# Substitutions in a nanobody against an FBA_2 domain-containing protein

The target is an FBA_2 domain-containing protein from Caenorhabditis tropicalis, possibly just one domain of it.

Target sequence: MEKVTIYASTLDRHEIDYDFIKNFKVLVIEGVTELTIPIIQNLQNQIVHFQLYLNDFLQNPDFIVLIKNWVAKSKPIGSCFTFLCFEDESGLITILNRVRDQIEGAVAGDKCVNIPMSNSTVLKVSYEECTEIKSLIKMTVVPL

The binder is a 112-residue nanobody, starting as: EVQLVESGGGLVQAGGSLRLSCVASGIDVRLHLMAWYRQPPGNERDWVATIYNGKTKYADSVKGRFTVSRDNAKNTLYLQMNSLEPEDTATYYCWDDINDIWGQGTLVTVSS

The predicted pose of the binder on its target:
Amino acid sequence: MEKVTIYASTLDRHEIDYDFIKNFKVLVIEGVTELTIPIIQNLQNQIVHFQLYLNDFLQNPDFIVLIKNWVAKSKPIGSCFTFLCFEDESGLITILNRVRDQIEGAVAGDKCVNIPMSNSTVLKVSYEECTEIKSLIKMTVVPL
Amino acid sequence: EVQLVESGGGLVQAGGSLRLSCVASGIDVRLHLMAWYRQPPGNERDWVATIYNGKTKYADSVKGRFTVSRDNAKNTLYLQMNSLEPEDTATYYCWDDINDIWGQGTLVTVSS
């Protein structure tokens, strides 16, 4: 199982070598740049870890669009995006509440929101406080 | 080449104030999550405060007394320390998350 790490200091959708990175099961993106919905939508890797703080994206309607697109495309089991963010727990709960409120059929759980998909699968959107500084939002497609 | 240089430490009486500076080179402080840590004599390094994209977080022991800020024109991070107590005595370090780089530290001594 191969993993690639890329540094996103100057990434935009026209500079990304999608043909190269798609060959890896796990993509790790580090850096300081802003990522937009077209960039995130074009990533075909099974697992993507965004190791840059995406607070603005996570609070933007574009995050809801990403979730809806995953449901519409019936993303397969094992699909997983993780988003690093700089939030306390109340901020993380606010993000998840927006997902619950804006995604039809979403059901709240313990530190997560579950969104039914076709074929008895669930898109799980969850948070985790990793350190005093770092938190994660995680999107994972799992079986019911 | 990334460097962080702290300054502004010194001896101060309890109840006093100090402002620490961390001058960065090789990075843009606007774009990085940066933090202050402190190491009391004979103890481990403790987290103090973090700043990223205009948002700040503070350790409970310093909330309301310490303020982290930045001056983008000077590429400098600040820690304003008010109402200092003897337990604030430590070497204070600036840290850059992306590069995992520390400064050399600046000593703050708070006398009673």

The site is made largely of loops, where target Tyr53, Phe86 and Ile133 offer hydrophobic surface beside the charged Glu87, Glu132 and Lys134. Numbering runs sequentially along each chain, not by an antibody scheme. All structures here are computed, so every binding effect is a prediction rather than a measurement. Each round modifies the best binder so far, called the reference.

## Lys55 to Leu and Lys57 to Tyr

Does changing Lys55 to Leu and Lys57 to Tyr in CDR2 make a better binder?

Prediction: No, a far worse one. In the reference, both lysines lie against target Phe86, while Lys55 forms a salt bridge with target Glu87 and Lys57 hydrogen-bonds to the backbone of target Glu132. The variant cannot be placed reliably. Losing positive charge beside acidic loops may be responsible, but the two effects cannot be separated.

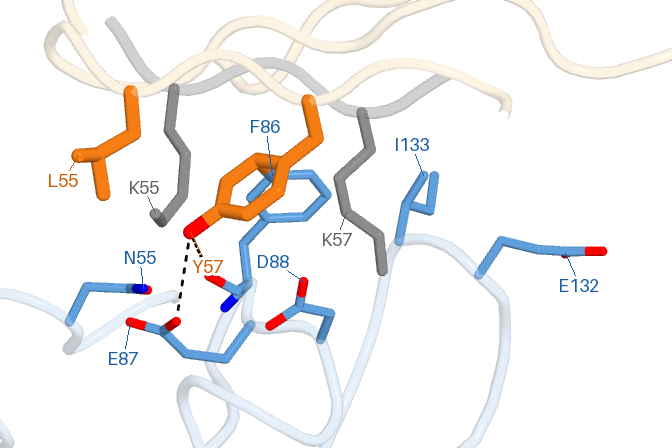
Lys55 to Leu and Lys57 to Tyr, with old side chains gray, new ones orange, and target residues including Phe86, Glu87 and Glu132 blue. Here and below, any dashes link polar atoms that lie close in one sampled model; some don't hold up in repeat predictions, and the text doesn't count them.

## Tyr52 to Gly

Is the Tyr52 to Gly variant going to bind the target worse?

Prediction: Yes, much worse. This CDR2 tyrosine rests on target Tyr53 and Phe86 and hydrogen-bonds to the former's backbone. With glycine, no dependable binding arrangement emerges, plausibly because no side chain remains here to cover those rings.

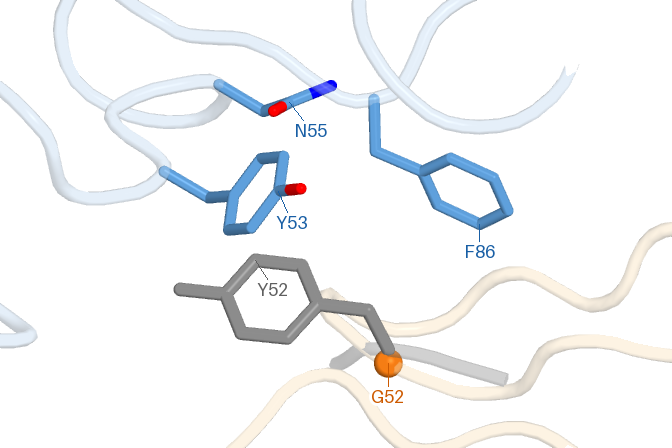
Tyr52 to Gly, with target Tyr53, Asn55 and Phe86.

## Leu31 to Ile

Does Leu31 to Ile damage binding?

Prediction: It doesn't; binding is about the same. This CDR1 leucine only grazes target Val32, and isoleucine makes no consistent contact, so there seems little to lose. The reference keeps leucine.

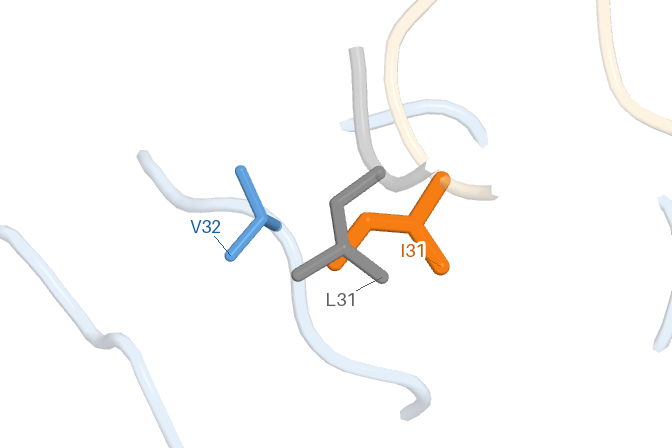
Leu31 to Ile, with target Val32.

## Ile98 to Tyr

Does the Ile98 to Tyr variant retain, exceed or fall short of the reference's binding?

Prediction: It exceeds it. In CDR3, isoleucine merely brushes target Tyr7, Gly31 and Val32, whereas tyrosine settles against the last two, its longer, flat side chain apparently suiting that loop. Binder His32 also gains contact with target Val32, and binder Trp95 with target Ile133. Tyr98 is carried forward.

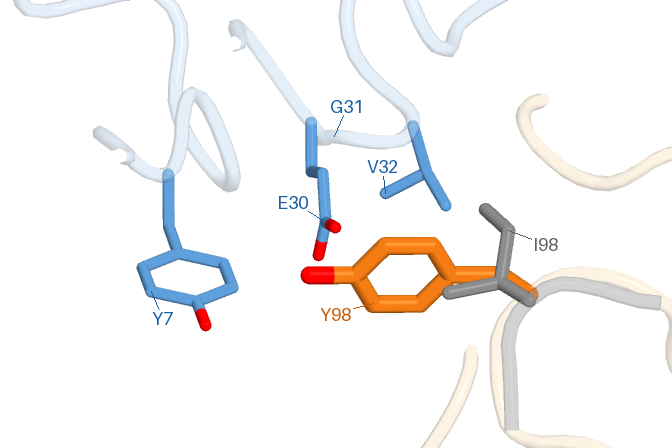
Ile98 to Tyr, with target Tyr7, Glu30, Gly31 and Val32.

## Tyr98 to Trp

What is the effect of Tyr98 to Trp on binding?

Prediction: Negative. Tryptophan keeps tyrosine's contacts with target Gly31 and Val32 and also reaches target Tyr7 and Glu30. The contacts do not explain the decline, and Tyr98 stays.

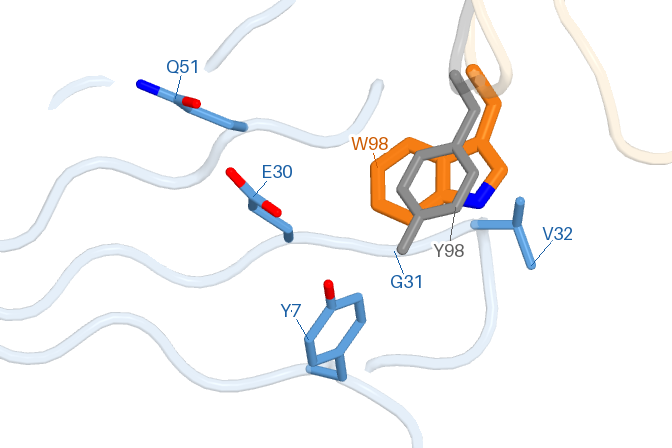
Tyr98 to Trp, with target Tyr7, Glu30, Gly31 and Val32.

## Asn53 to Arg

Which word fits binding after binder Asn53 changes to Arg: stronger or weaker?

Prediction: Stronger. The CDR2 asparagine scarcely reaches target Asp56, while arginine hydrogen-bonds to the backbone of target Val32. Its length probably helps, and its positive charge may suit the acidic surroundings. Arg53 joins the reference.

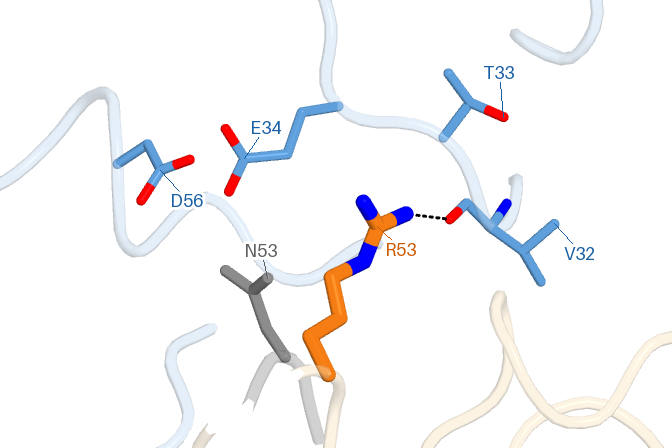
Asn53 to Arg, with target Val32, Glu34 and Asp56.

## Lys57 to Arg

Does Lys57 to Arg make this nanobody a better binder?

Prediction: No, it is much the same. Arginine preserves the charge, the contact with target Phe86 and the hydrogen bond to the target's Glu132 backbone. An added contact with target Asp88 brings no evident benefit, so Lys57 remains.

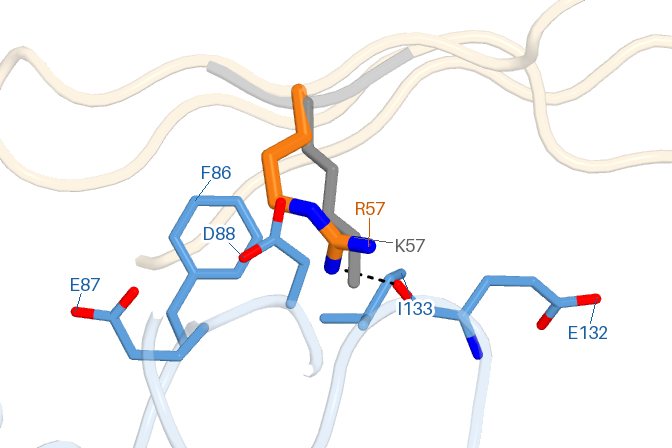
Lys57 to Arg, with target Phe86, Asp88 and Glu132.

## Leu33 to Glu

Will the Leu33 to Glu variant bind the target worse?

Prediction: Yes, far worse. This CDR1 leucine spans target Tyr53, Phe86 and Ile133, and glutamate keeps only the first. Binder Leu31 and His32 also lose target Val32, and binder Tyr37 loses target Ile133. New polar contacts from binder Arg53 and Lys57 do not compensate, probably because a charge is costly in this hydrophobic patch.

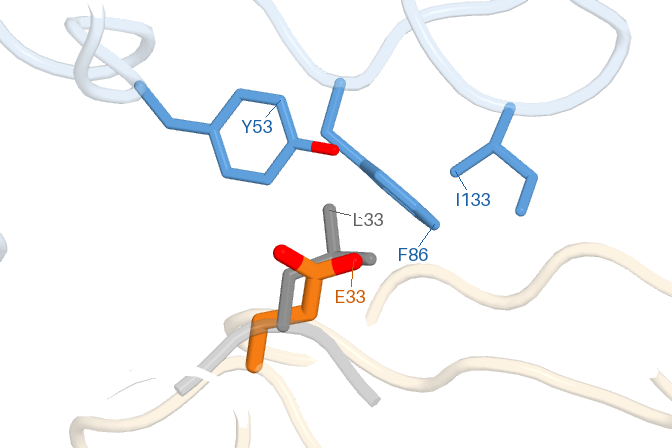
Leu33 to Glu, with target Tyr53, Phe86 and Ile133.

## Asp97 to Val and Tyr98 to Phe

Do Asp97 to Val and Tyr98 to Phe, both in CDR3, damage binding?

Prediction: They do; binding suffers. Aspartate hydrogen-bonds to target Tyr53 and forms a salt bridge with target Lys134. Valine can do neither and meets target Ile133 instead. The binder's ring at 98 leaves target Gly31 and Val32 for target Tyr53, and other contacts rearrange. The lost polar bonds may matter, but neither substitution is tested alone, and neither is kept.

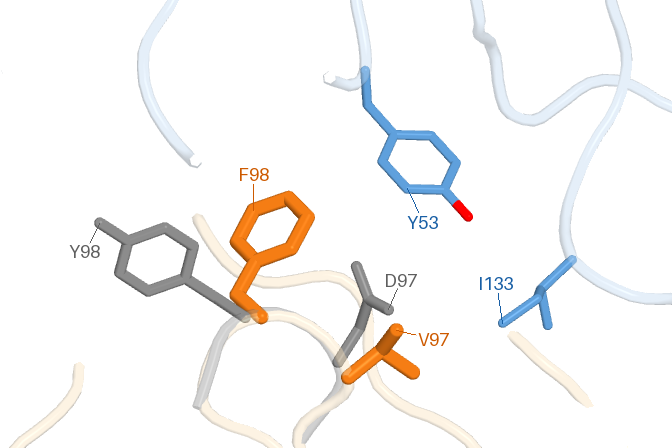
Asp97 to Val and Tyr98 to Phe, with target Tyr53 and Ile133 and the old binder overlaid on the new pose.

## Leu31 to Ser

How does Leu31 to Ser affect binding?

Prediction: Neutral. Leucine now sits against target Val32, and so does the small, polar serine. Hydrophobic bulk appears unnecessary here, and the reference is unchanged.

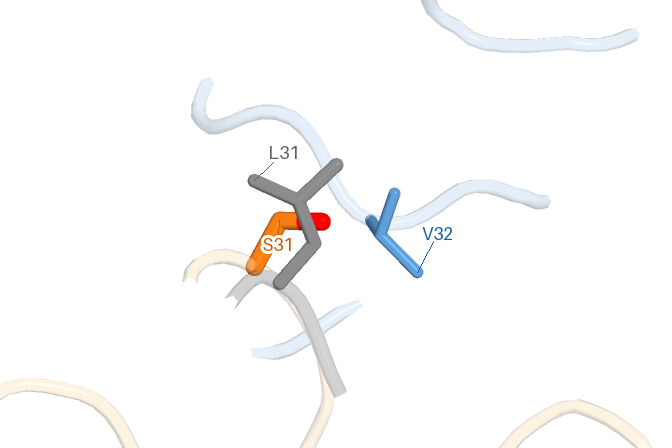
Leu31 to Ser, with target Val32.

## Trp95 to Ile

Is binding stronger or weaker with Trp95 to Ile?

Prediction: Much weaker. The CDR3 tryptophan leans on target Ile133, whereas isoleucine, probably too short, holds no lasting contact. Among other changes, binder Arg53 trades its bond to target Val32 for a salt bridge with target Asp56, and binder Asp97 loses packing against target Tyr53.

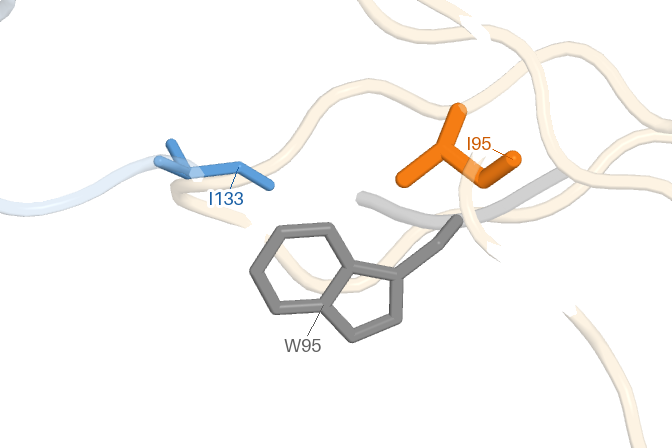
Trp95 to Ile, with target Ile133.

## Ala35 to Arg

Does Ala35 to Arg improve this binder?

Prediction: No, it makes it far worse. The CDR1 alanine lightly touches target Ile133, and with arginine the model finds no convincing complex. A long, charged side chain may not fit beside this hydrophobic contact.

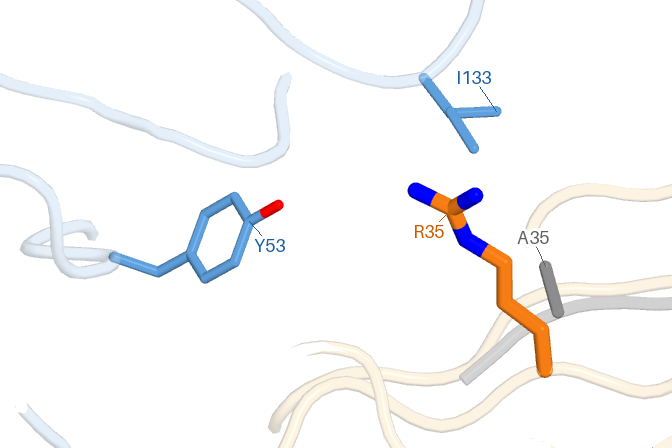
Ala35 to Arg, with target Tyr53 and Ile133.

## Leu33 to Asn and Trp95 to Val

Is a variant with Leu33 to Asn and Trp95 to Val going to bind worse?

Prediction: Yes, by a wide margin. Both original residues contact target Ile133, and leucine also meets target Tyr53 and Phe86. The variant's placement is uncertain. Lost hydrophobic coverage would fit earlier rounds at both positions, though each one's share is unknown.

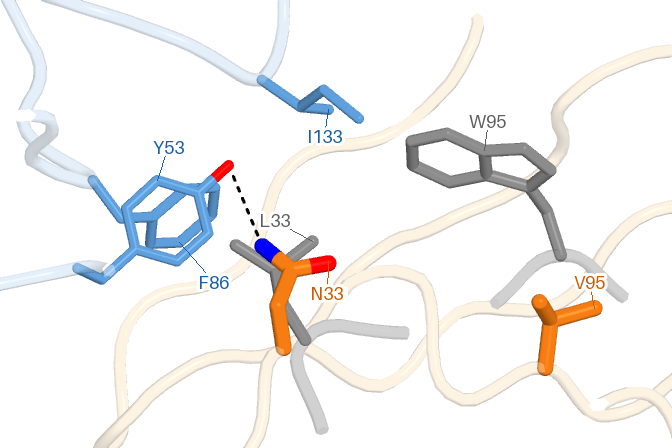
Leu33 to Asn and Trp95 to Val, with target Tyr53, Phe86 and Ile133.

## Leu31 to Val and Trp95 to Leu

Does combining Leu31 to Val with Trp95 to Leu harm binding?

Prediction: It does, severely. Val31 still meets target Val32, but Leu95 hardly reaches target Ile133. Binder Tyr37 and Asp97 lose packing against target Ile133 and Tyr53, respectively. Earlier tolerance at 31 points toward the missing tryptophan, without proving it.

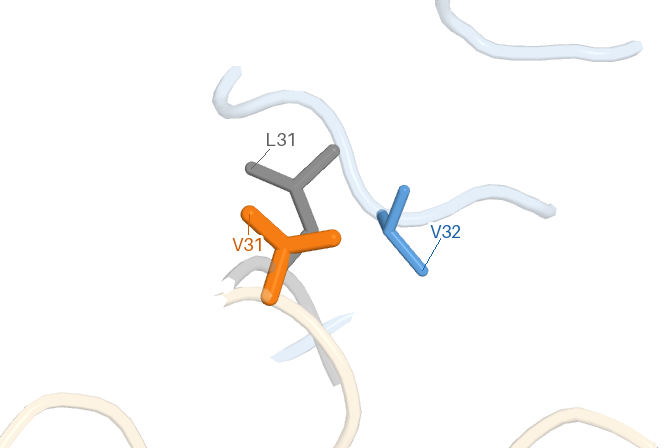
Leu31 to Val, with target Val32.

## Thr56 to Leu and Trp95 to Tyr

With Thr56 to Leu and Trp95 to Tyr, does binding match, exceed or fall short of the reference's?

Prediction: It falls short. CDR2 position 56 only skims target Phe86 either way. Tyr95 keeps just a faint contact with target Ile133, and binder Asp97 again loses packing against target Tyr53. An aromatic ring may partly replace tryptophan, but the paired substitution clouds that reading. Neither is kept.

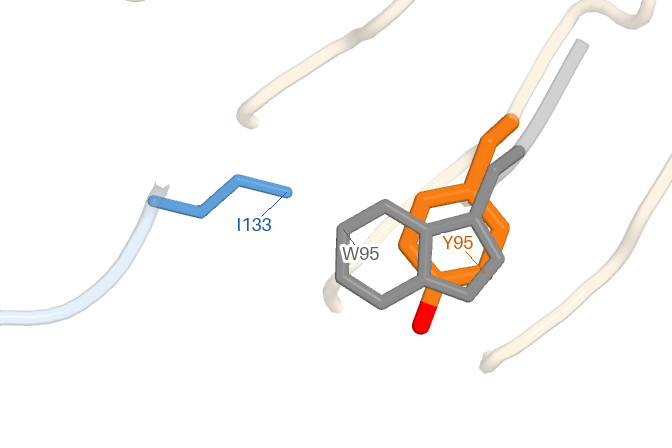
Trp95 to Tyr, with target Ile133.

## Thr50 to Ala and Tyr52 to Leu

What is the effect of Thr50 to Ala with Tyr52 to Leu?

Prediction: Positive. Both smaller CDR2 residues keep their partners: Ala50 meets target Phe86 and Ile133, and Leu52 meets target Tyr53 and Phe86. Binder Arg53 gains a salt bridge with target Glu34, and binder Lys57 gains packing and a backbone hydrogen bond with target Glu87. Less bulk may let the loop seat better, though neither substitution earns the credit alone. Both are kept.

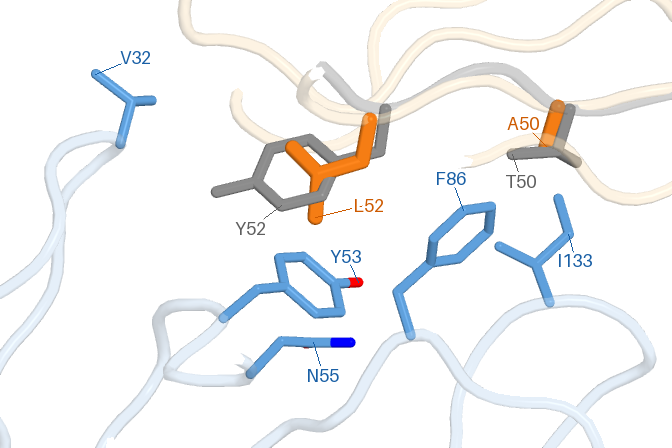
Thr50 to Ala and Tyr52 to Leu, with target Tyr53, Phe86 and Ile133.

## Which design comes out best?

The best design combines Thr50 to Ala, Tyr52 to Leu, Asn53 to Arg and Ile98 to Tyr. It is predicted to bind far better than the start, with a confidently modelled interface.

Final sequence: EVQLVESGGGLVQAGGSLRLSCVASGIDVRLHLMAWYRQPPGNERDWVAAILRGKTKYADSVKGRFTVSRDNAKNTLYLQMNSLEPEDTATYYCWDDYNDIWGQGTLVTVSS

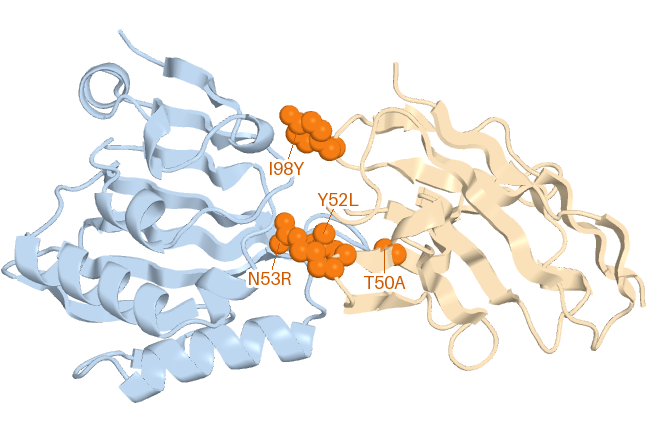
The final complex, with the target pale blue, the binder pale orange and side chains that differ from the start as orange spheres.

## What does this target want from a binder?

The predictions favor hydrophobic cover over target Tyr53, Phe86 and Ile133, supplied by binder Leu33, Trp95 and the Ala50–Leu52 pair, with framework Tyr37 and Trp47 alongside. At binder position 98, they favor tyrosine against the target's Gly31–Val32 loop.

Around that center, they favor complementary charges: binder Arg53 facing target Glu34, binder Lys55 facing target Glu87, binder Asp97 facing target Lys134, and lysine or arginine at binder position 57. The evidence for 55 and 97 comes only from paired substitutions. Binder position 31 tolerates isoleucine or serine.

In the binder, the predictions argue against a polar or charged residue at 33, arginine at 35, glycine at 52, a smaller replacement for Trp95, tryptophan at 98, and removing both positive charges at 55 and 57.